Q: How does an antibody grip a surface where charged and greasy groups sit side by side? This site on a YlxR domain-containing protein mixes acidic, basic and hydrophobic side chains across a helix and a nearby loop, and burying a polar group without a partner is costly.

The target is: MKKRKIPMRKSVVSGEMKPKKELVRITRSKEGEVALDPTGKLPGRGAYVDLDPAEVQKAWDKKILDRVLETKLSDEFYQELLDYVTHQKARKELFGDGK

The starting Fv is: VH: QVQLVQSGSELKKPGASVRISCKASGYPFIFYAINWVRQAPGQGLEWMGWIDTGTGEPTYAQAFTGRFVFSLDTSVNTAYLQINSLEAGDTAVYYCARSFMNFPLMLYYWGQGTLVTVSS VL: QSALTQPPSASGSPGQSVTISCTGTSSDIGAYNFVSWYQQHPGSAPKLIIYEVSKRKSGVPDRFSGSKSGNTASLTVSGLQAEDEADYYCSSITTSAKLVFGGGTKLTVL

Predicted starting complex, target first:
């Protein structure tokens, strides 16, 4: 059941507006440090990506986050992001959408 | 660069306690779980369980629900493994390893290991 | 839940291929595609090399490959090199969301 308190954000990969819980935030701090931000509460400039391994692979292949965050992201970071969304998919398969 | 640096080796007598530390750096500590893995000399890997670094809630594998205690100090990005009432069978290398929250799908960052030797 | 079964040892000559099996149950390897493989050289921590059955961790050579059929996962090391001599552990997630390791396989390069 959708309610007015479900915040929506735009994916920088798919371009679709989705509930925040279906996305993951990546932040760039004022010092230029890029981090995975699962809660959305880290300070800094943010971008949202689908919790979908295929969309993350597309972002990696095309370096979408480098453009959006205006900084170079390492292959190690893109791998960690891919691992995170793969983990979230596994969590849904084990626990369903409730967690 | 993600690092997990563990405390040094320990030599203990049966009945004592030991506390191993695992200090994390290079990432937001409270968004990732810390797992503990035991390896007895010449033996394989045993998953001991993990701790949710955001809540401090530990989860133990069944074999490790007694004398083993996971804890945290988030002010210094450190996880701890305490082993109480040490037995000779606790002699092992103990590793910390980072995983994502909720379950230990894969362990791709590991500490260097801490050897605990229990002898009389 | 249940230990994963690996052969205790495997061997091959340089340039050959070796396959290490990892047999579980329908409640772990058979339930999901969350099989990982770890390489451990003496005196070192384990290192993740394969995840999600067949995906290589960044920096792992193409000669390492993984697969799965039913309740059995396999790691194949082709073009064997001296540095491949190590212990190899499989792991899986159980339907109760716990990690289980295989017993380990000592790979010797002859």
């Amino acid at each position: 059941m959708k309610k007015r308190k479900i915040p929506m954000r735009k994916s920088v990969v798919s371009g679709e507006m989705k509930p925040k819980k279906e996305l993951v935030r990546i932040t760039r701090s004022k010092e230029g440090e890029v981090a995975l931000d699962p809660t959305g509460k880290l300070p800094g400039r943010g971008a949202y990506v689908d919790l979908d391994p295929a969309e993350v692979q597309k972002a990696w292949d095309k370096k979408i986050l480098d453009r959006v965050l205006e900084t170079k992201l390492s292959d190690e970071f893109y791998q960690e992001l891919l691992d995170y969304v793969t983990h979230q998919k596994a969590r849904k398969e084990l626990f369903g959408d409730g967690k | 660069q993600v690092q997990l640096v563990q405390s040094g080796s320990e030599l203990k007598k049966p009945g004592a306690s030991v506390r191993i530390s695992c200090k994390a750096s290079g990432y937001p500590f409270i968004f990732y779980a810390i797992n503990w893995v035991r390896q007895a000399p010449g033996q394989g890997l045993e998953w001991m369980g993990w701790i949710d670094t955001g809540t401090g809630e530990p989860t133990y594998a069944q074999a490790f629900t007694g004398r083993f205690v996971f804890s945290l100090d988030t002010s210094v990005n450190t996880a701890y493994l305490q082993i109480n009432s040490l037995e000779a069978g606790d002699t092992a290398v103990y590793y910390c390893a980072r995983s994502f929250m909720n379950f230990p799908l894969m362990l791709y960052y590991w500490g260097q290991g801490t050897l605990v030797t229990v002898s009389s | 839940q249940s230990a994963l079964t690996q052969p205790p040892s495997a061997s091959g000559s340089p340039g050959q291929s070796v396959t290490i099996s990892c047999t579980g149950t329908s409640s772990d390897i058979g339930a999901y595609n969350f099989v990982s493989w770890y390489q451990q050289h003496p005196g070192s921590a384990p290192k993740l090399i394969i995840y999600e059955v067949s995906k290589r961790k960044s920096g792992v050579p193409d000669r390492f490959s993984g697969s799965k059929s039913g309740n059995t996962a396999s790691l194949t090391v082709s073009g064997l090199q001296a540095e491949d001599e190590a212990d190899y552990y499989c792991s899986s997630i159980t339907t109760s969301a716990k990690l289980v390791f295989g017993g380990g396989t000592k790979l010797t390069v002859l």

A: It has to match both shape and chemistry. All structures and binding effects here are computed, not measured. Binder residues carry VH or VL, target residues have no prefix, and numbering is sequential along each chain rather than by an antibody scheme. Each design is built on the best so far, called the reference.

Q: VH F103Y: keep or toss, binding-wise?

A: Toss; predicted binding worsens. VH F103, in CDR-H3, lies against H87, A90, R91, L94 and F95. The added hydroxyl may suit that largely nonpolar patch poorly, but the design has no reliable pose to confirm it.

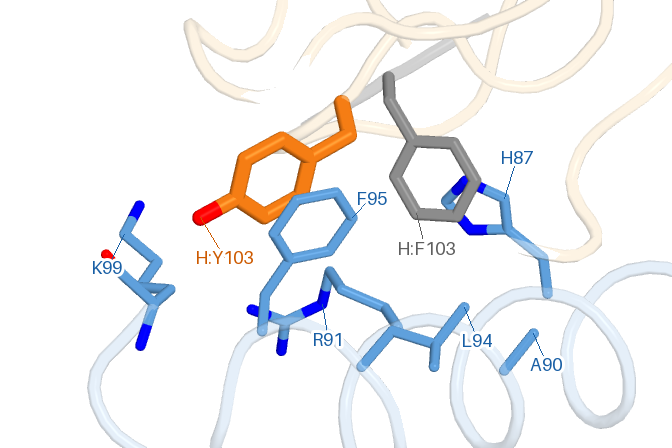
VH F103Y is shown with the old side chain gray, the new one orange, and target H87, A90, R91, L94, F95 and K99 blue. These views use one predicted model apiece and draw its polar contacts as dashes; the discussion ignores those that don't recur across predictions.

Q: Does VH S99G hurt binding?

A: Yes, it is predicted to. This CDR-H3 serine makes no lasting target contact, and the variant cannot be placed with confidence. Glycine might loosen the loop, though contacts offer no explanation.

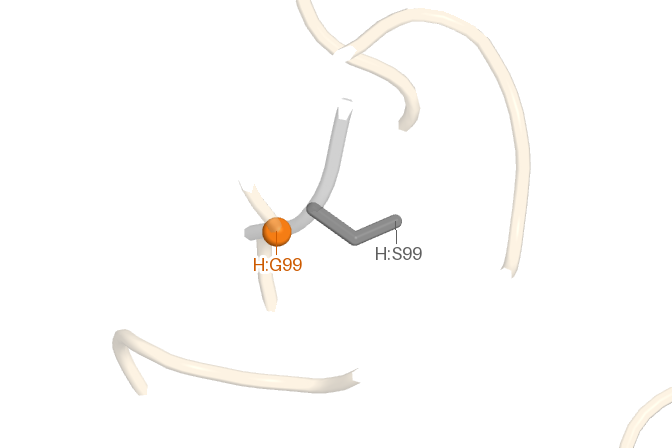
VH S99G is shown, with no target residue near enough to draw.

Q: Do VH M101L and VH M106E together reduce affinity?

A: Yes, modelled affinity seems to decrease. In the reference's CDR-H3, the VH M101 backbone hydrogen-bonds to H87 and VH M106 rests on D83. The new pose is uncertain, and neither swap can be blamed alone.

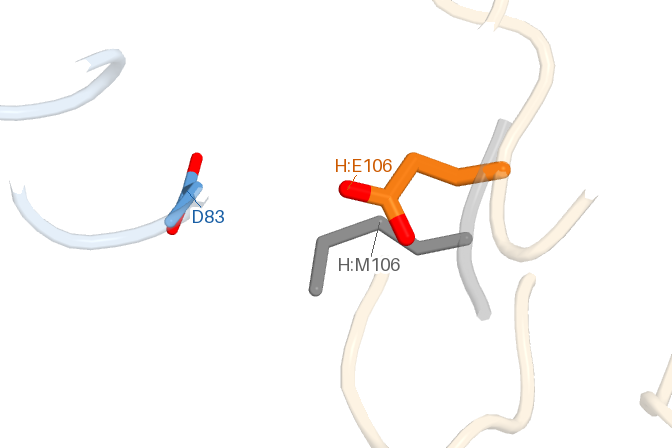
VH M106E is shown beside target D83.

Q: Does the design with VH F31N and VH M106E retain less affinity than the reference?

A: No, it is predicted to hold far more, and both swaps carry forward. In CDR-H1, VH F31 lies across P38, T39 and L42. Asparagine instead hydrogen-bonds to D37, T39 and the L36 backbone while fitting against D37 and P38, so a small amide appears to suit this loop's polar groups.

VH E106 gives up methionine's contact with D83 and only grazes H87. Elsewhere, VH I30 gains contact with K41, and VL K55 forms a salt bridge with D83. This comparison cannot divide the credit between the swaps.

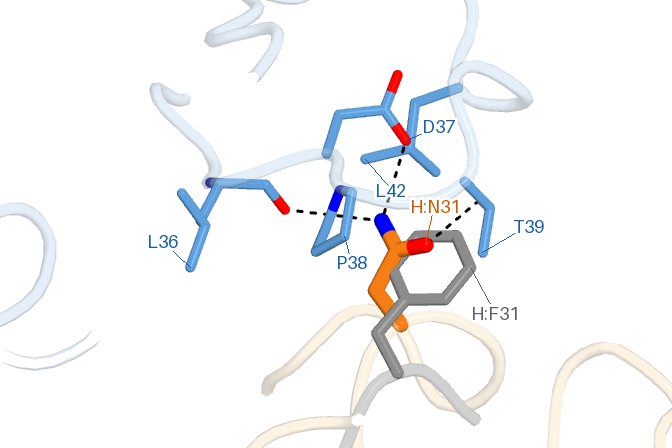
VH F31N is shown with target L36, D37, P38, T39 and L42.

Q: What is the expected outcome of VH G54D?

A: Likely improved, so it becomes the reference. The CDR-H2 glycine hardly reaches K41, whereas aspartate forms a salt bridge with it and leans on T39. Giving that lysine an opposite charge plausibly explains the gain.

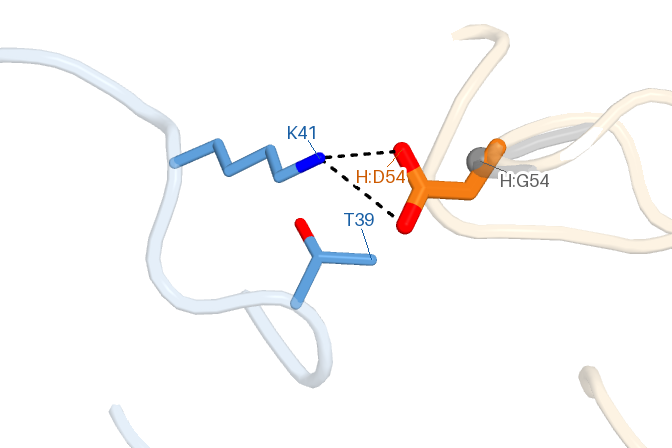
VH G54D is shown with target T39 and K41.

Q: VH F100W with VH N102H: keep or toss?

A: Toss; computed binding worsens greatly. In CDR-H3, tryptophan meets the same residues as phenylalanine: L36, E80, D83, Y84 and H87. Histidine stays against R91 but loses the backbone hydrogen bond that VH N102 makes to it, and VH N31 loses its bond to the T39 backbone. Extra bulk at either position may shift the fit.

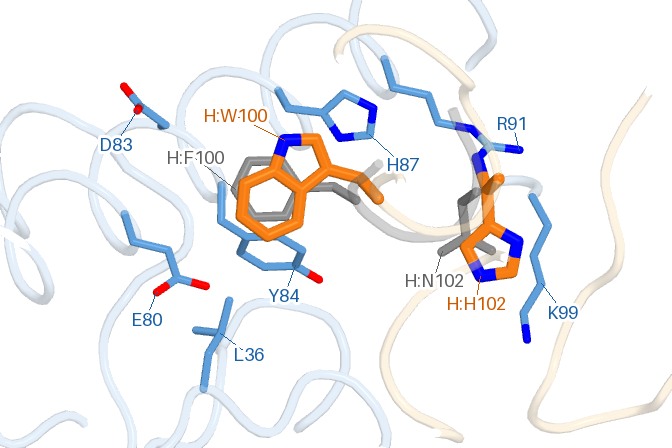
VH F100W and VH N102H are shown with target residues including L36, E80, D83, Y84, H87 and R91.

Q: Does VH N31F hurt binding?

A: Yes, severely in the prediction, and no dependable pose emerges. Phenylalanine's side chain cannot supply the hydrogen bonds to L36, D37 and T39. Because this reversal leaves VH E106 in place, it isolates the asparagine as important to the reference.

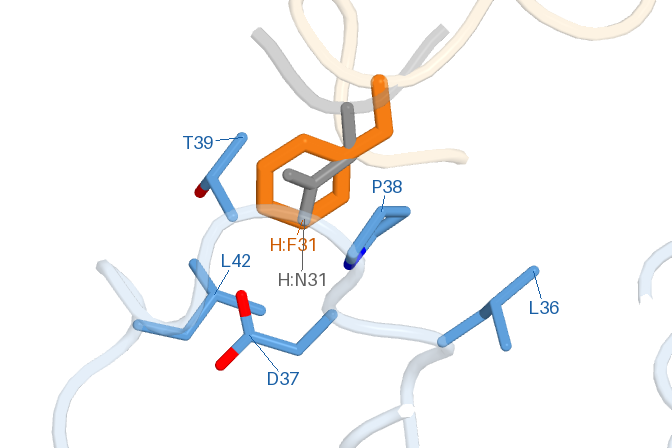
VH N31F is shown with target L36, D37, P38, T39 and L42.

Q: Do VH N31D and VH L105F reduce affinity?

A: Yes, predicted affinity seems to fall sharply. Aspartate keeps a hydrogen bond to T39 but loses those to D37 and the loop backbone, and it puts a negative charge beside D37. In CDR-H3, VH L105 rests on H87, while phenylalanine only brushes R91. New contacts from the VH M101 backbone to Q88 and from VH E106 to H87 do not compensate. Repulsion is a plausible cause, though either swap may contribute.

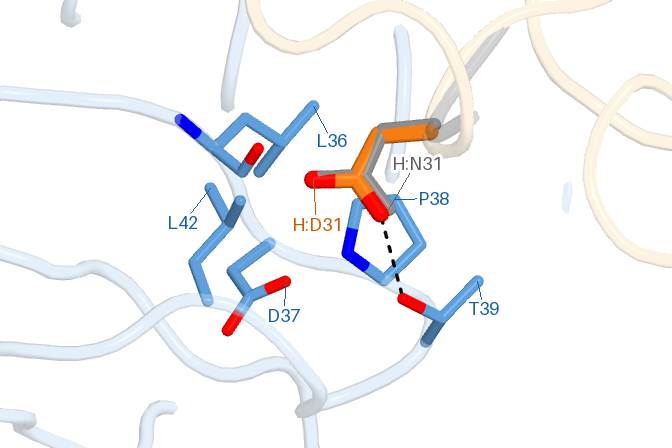
VH N31D is shown with target L36, D37, P38, T39 and L42.

Q: Does the design with VH E106S and VL E52S retain less affinity?

A: Yes, far less, as modelled. In the reference, VH E106 hydrogen-bonds to H87, and VL E52 in CDR-L2 sits near the like-charged D83. Neither serine keeps a steady contact. VH N31 also loses its packing against D37 and its bond to the T39 backbone, and VH N102 its backbone bond to R91. These losses apparently outweigh any relief from repulsion.

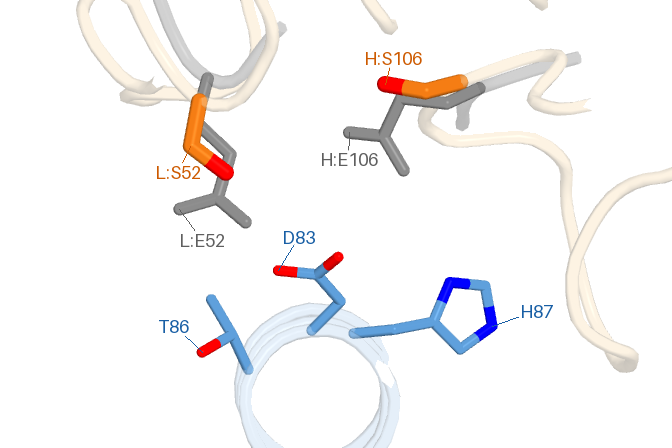
VL E52S and VH E106S are shown with target D83, T86 and H87.

Q: What should be expected of VH D52N?

A: Binding is likely comparable, and the reference stays. Neither side chain at this CDR-H2 position steadily engages the target, which may be why removing the charge matters little.

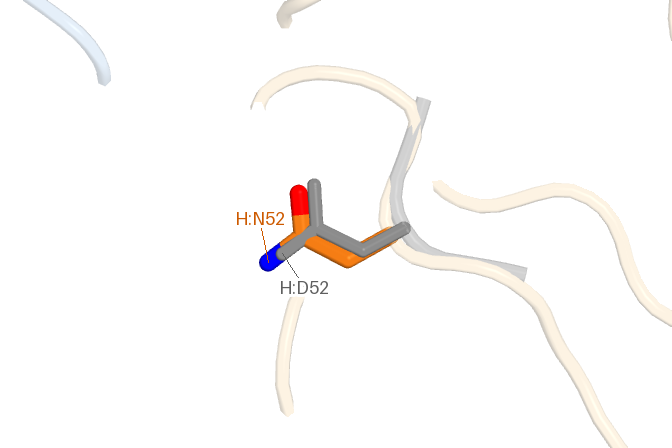
VH D52N is shown, with no target residue near enough to draw.

Q: VH F100N, VH E106Q and VH Y108K: keep or toss?

A: Toss; predicted binding is much worse, with no trustworthy pose. These CDR-H3 swaps remove the ring that meets L36 and the helix, neutralize a hydrogen-bond partner of H87, and replace a tyrosine that skims D83. Losing VH F100 is a reasonable suspect, but it is not isolated.

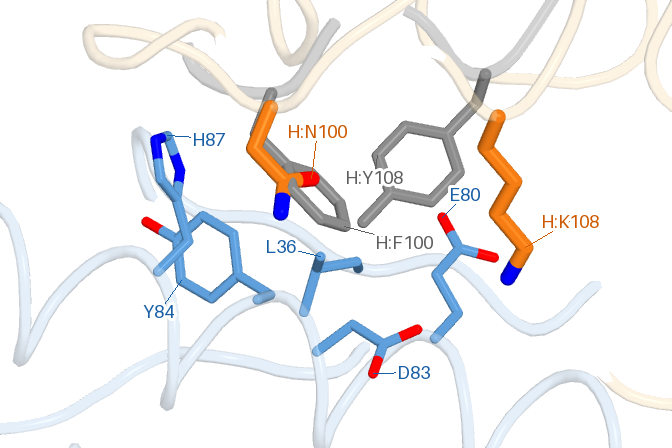
VH F100N and VH Y108K are shown with target L36, E80, D83, Y84 and H87.

Q: Does VH N102G hurt binding?

A: No, it is predicted to help, and it joins the reference. Asparagine lies against R91 and bonds to it through the backbone, while glycine only grazes H87 and R91. The contacts do not explain the gain; perhaps glycine lets the loop settle with less strain.

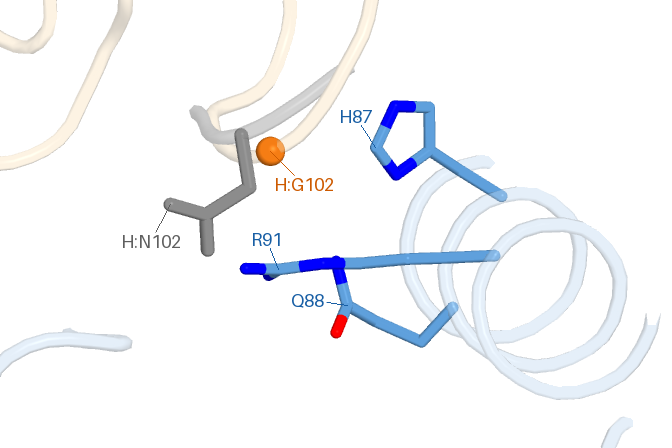
VH N102G is shown with target H87, Q88 and R91.

Q: Does VH F100Y reduce affinity?

A: Yes, computed affinity seems to decrease. Tyrosine keeps the contacts with E80, D83, Y84 and H87 and also reaches L36. However, VH R98 loses its salt bridge to E80, and VH F103 its contact with R91. Accommodating the hydroxyl may disturb those neighbours.

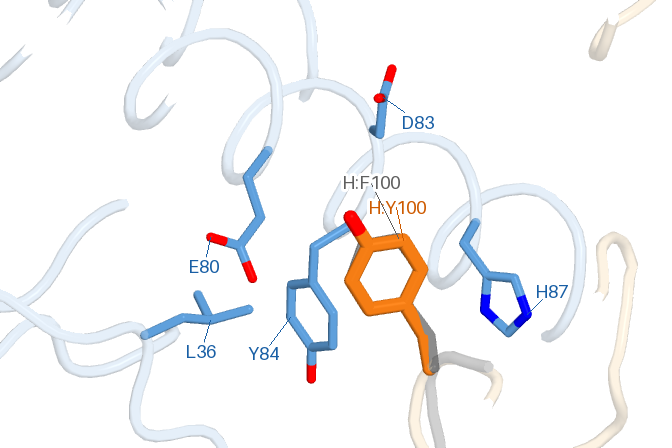
VH F100Y is shown with target L36, E80, D83, Y84 and H87.

Q: Does the design with VH I30S, VL Y51Q and VL E52T retain less affinity?

A: Yes, it is expected to retain far less. In CDR-H1, serine drops isoleucine's contact with K41. Glutamine preserves the framework tyrosine's hydrogen bond to D83 but not its packing, and threonine removes the like charge near D83 while scarcely reaching T86.

VH P28 also leaves L42, and VH N31 lets go of D37, although the VH M101 backbone gains a bond to H87 and VH L105 meets T86 and A90. A looser hold on the target loop may be the cost, with no single swap identifiable as the cause.

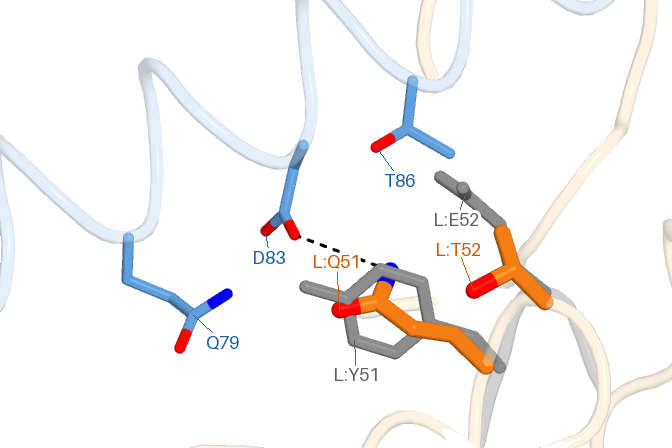
VL Y51Q and VL E52T are shown with target Q79, D83 and T86, the old binder laid onto the new pose.

Q: What is the expected outcome of VH N31D, VH F103Y and VL T95V?

A: Likely greatly impaired, and the pose is unresolved. In the reference, VH N31 bonds to D37 and T39, VH F103 covers the helix from H87 to F95, and VL T95 in CDR-L3 just brushes L94. Both VH swaps appear in earlier unfavorable designs, so this says little about the valine.

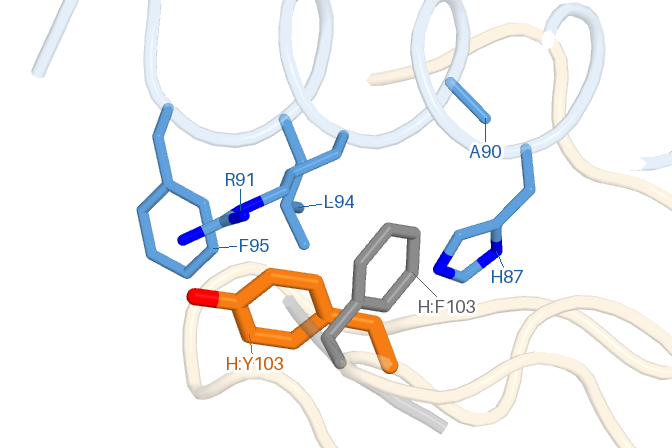
VH F103Y is shown with target H87, A90, R91, L94 and F95.

Q: VH P28T: keep or toss?

A: Toss; modelled binding worsens. Both residues rest against L42, so contacts leave this unexplained. Proline's rigidity may help hold CDR-H1 in shape.

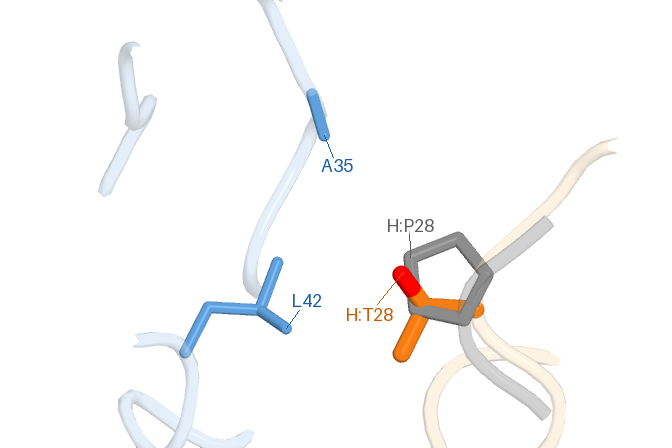
VH P28T is shown with target A35 and L42.

Q: Do VH M101L, VH Y108H and VL A97P hurt binding?

A: No, they help in the prediction, and all three carry forward. Methionine only skims H87 and Q88, whereas leucine settles against P38, a good nonpolar match. Histidine grazes D83 as tyrosine does, and proline keeps alanine's contact with F95 from CDR-L3. VH F103 loses its contact with R91. The leucine offers the most visible explanation, but the gain belongs to the set.

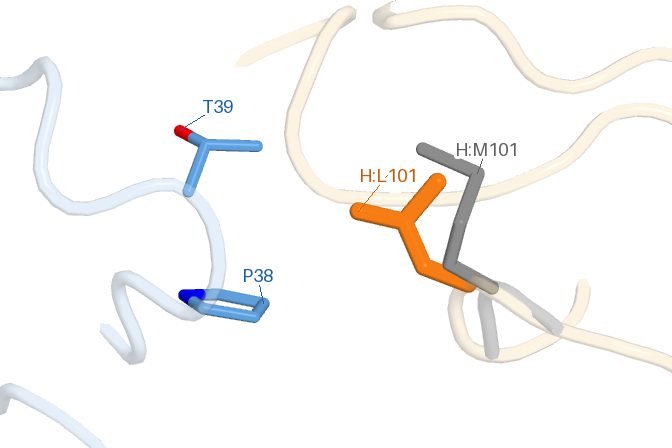
VH M101L is shown with target P38 and T39.

Q: Does VH L101A reduce affinity?

A: Yes, predicted affinity seems to drop steeply, so leucine stays. Alanine makes only glancing contact with P38, Q88 and R91. This lone swap suggests that the position needs enough nonpolar bulk to sit firmly against P38.

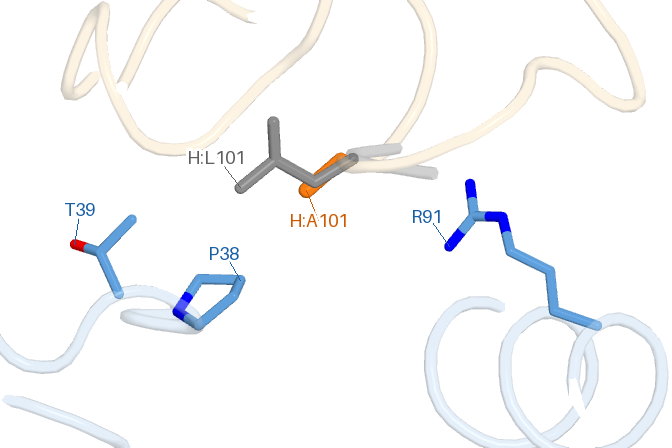
VH L101A is shown with target P38, T39 and R91.

Q: Which design is best overall?

A: The one carrying VH F31N, VH G54D, VH M101L, VH N102G, VH M106E, VH Y108H and VL A97P. Its predicted binding is far better than the start's, and its interface is modelled with confidence.

Its sequence is: VH: QVQLVQSGSELKKPGASVRISCKASGYPFINYAINWVRQAPGQGLEWMGWIDTDTGEPTYAQAFTGRFVFSLDTSVNTAYLQINSLEAGDTAVYYCARSFLGFPLELHYWGQGTLVTVSS VL: QSALTQPPSASGSPGQSVTISCTGTSSDIGAYNFVSWYQQHPGSAPKLIIYEVSKRKSGVPDRFSGSKSGNTASLTVSGLQAEDEADYYCSSITTSPKLVFGGGTKLTVL

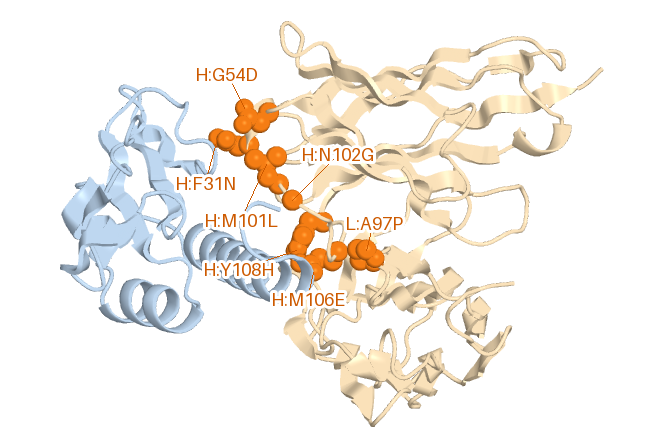
The whole final complex is shown with the target pale blue, the binder pale orange, and side chains that differ from the start as orange spheres.

Q: What does this target want from a binder?

A: At the target loop, the predictions favor a neutral amide at VH 31 for D37 and T39, an acid at VH 54 for K41, and leucine at VH 101 for P38. VH P28 and VH I30 add nonpolar contact with L42 and K41.

Along the helix, they favor phenylalanine at VH 100, by Y84 and H87, and at VH 103, by F95, with glycine at VH 102 between them. The helix's acids have polar partners: VH Y32 and VH R98 for E80, and VL Y51 and VL K55 for D83. VL F34, VL Y32 and VL P97 cover A90, L94 and F95.

The predictions disfavor tyrosine at VH 100 or VH 103, phenylalanine at VH 31, alanine at VH 101, glycine at VH 99 and threonine at VH 28. Aspartate at VH 31 also looks unfavorable, though that evidence comes only from combined swaps.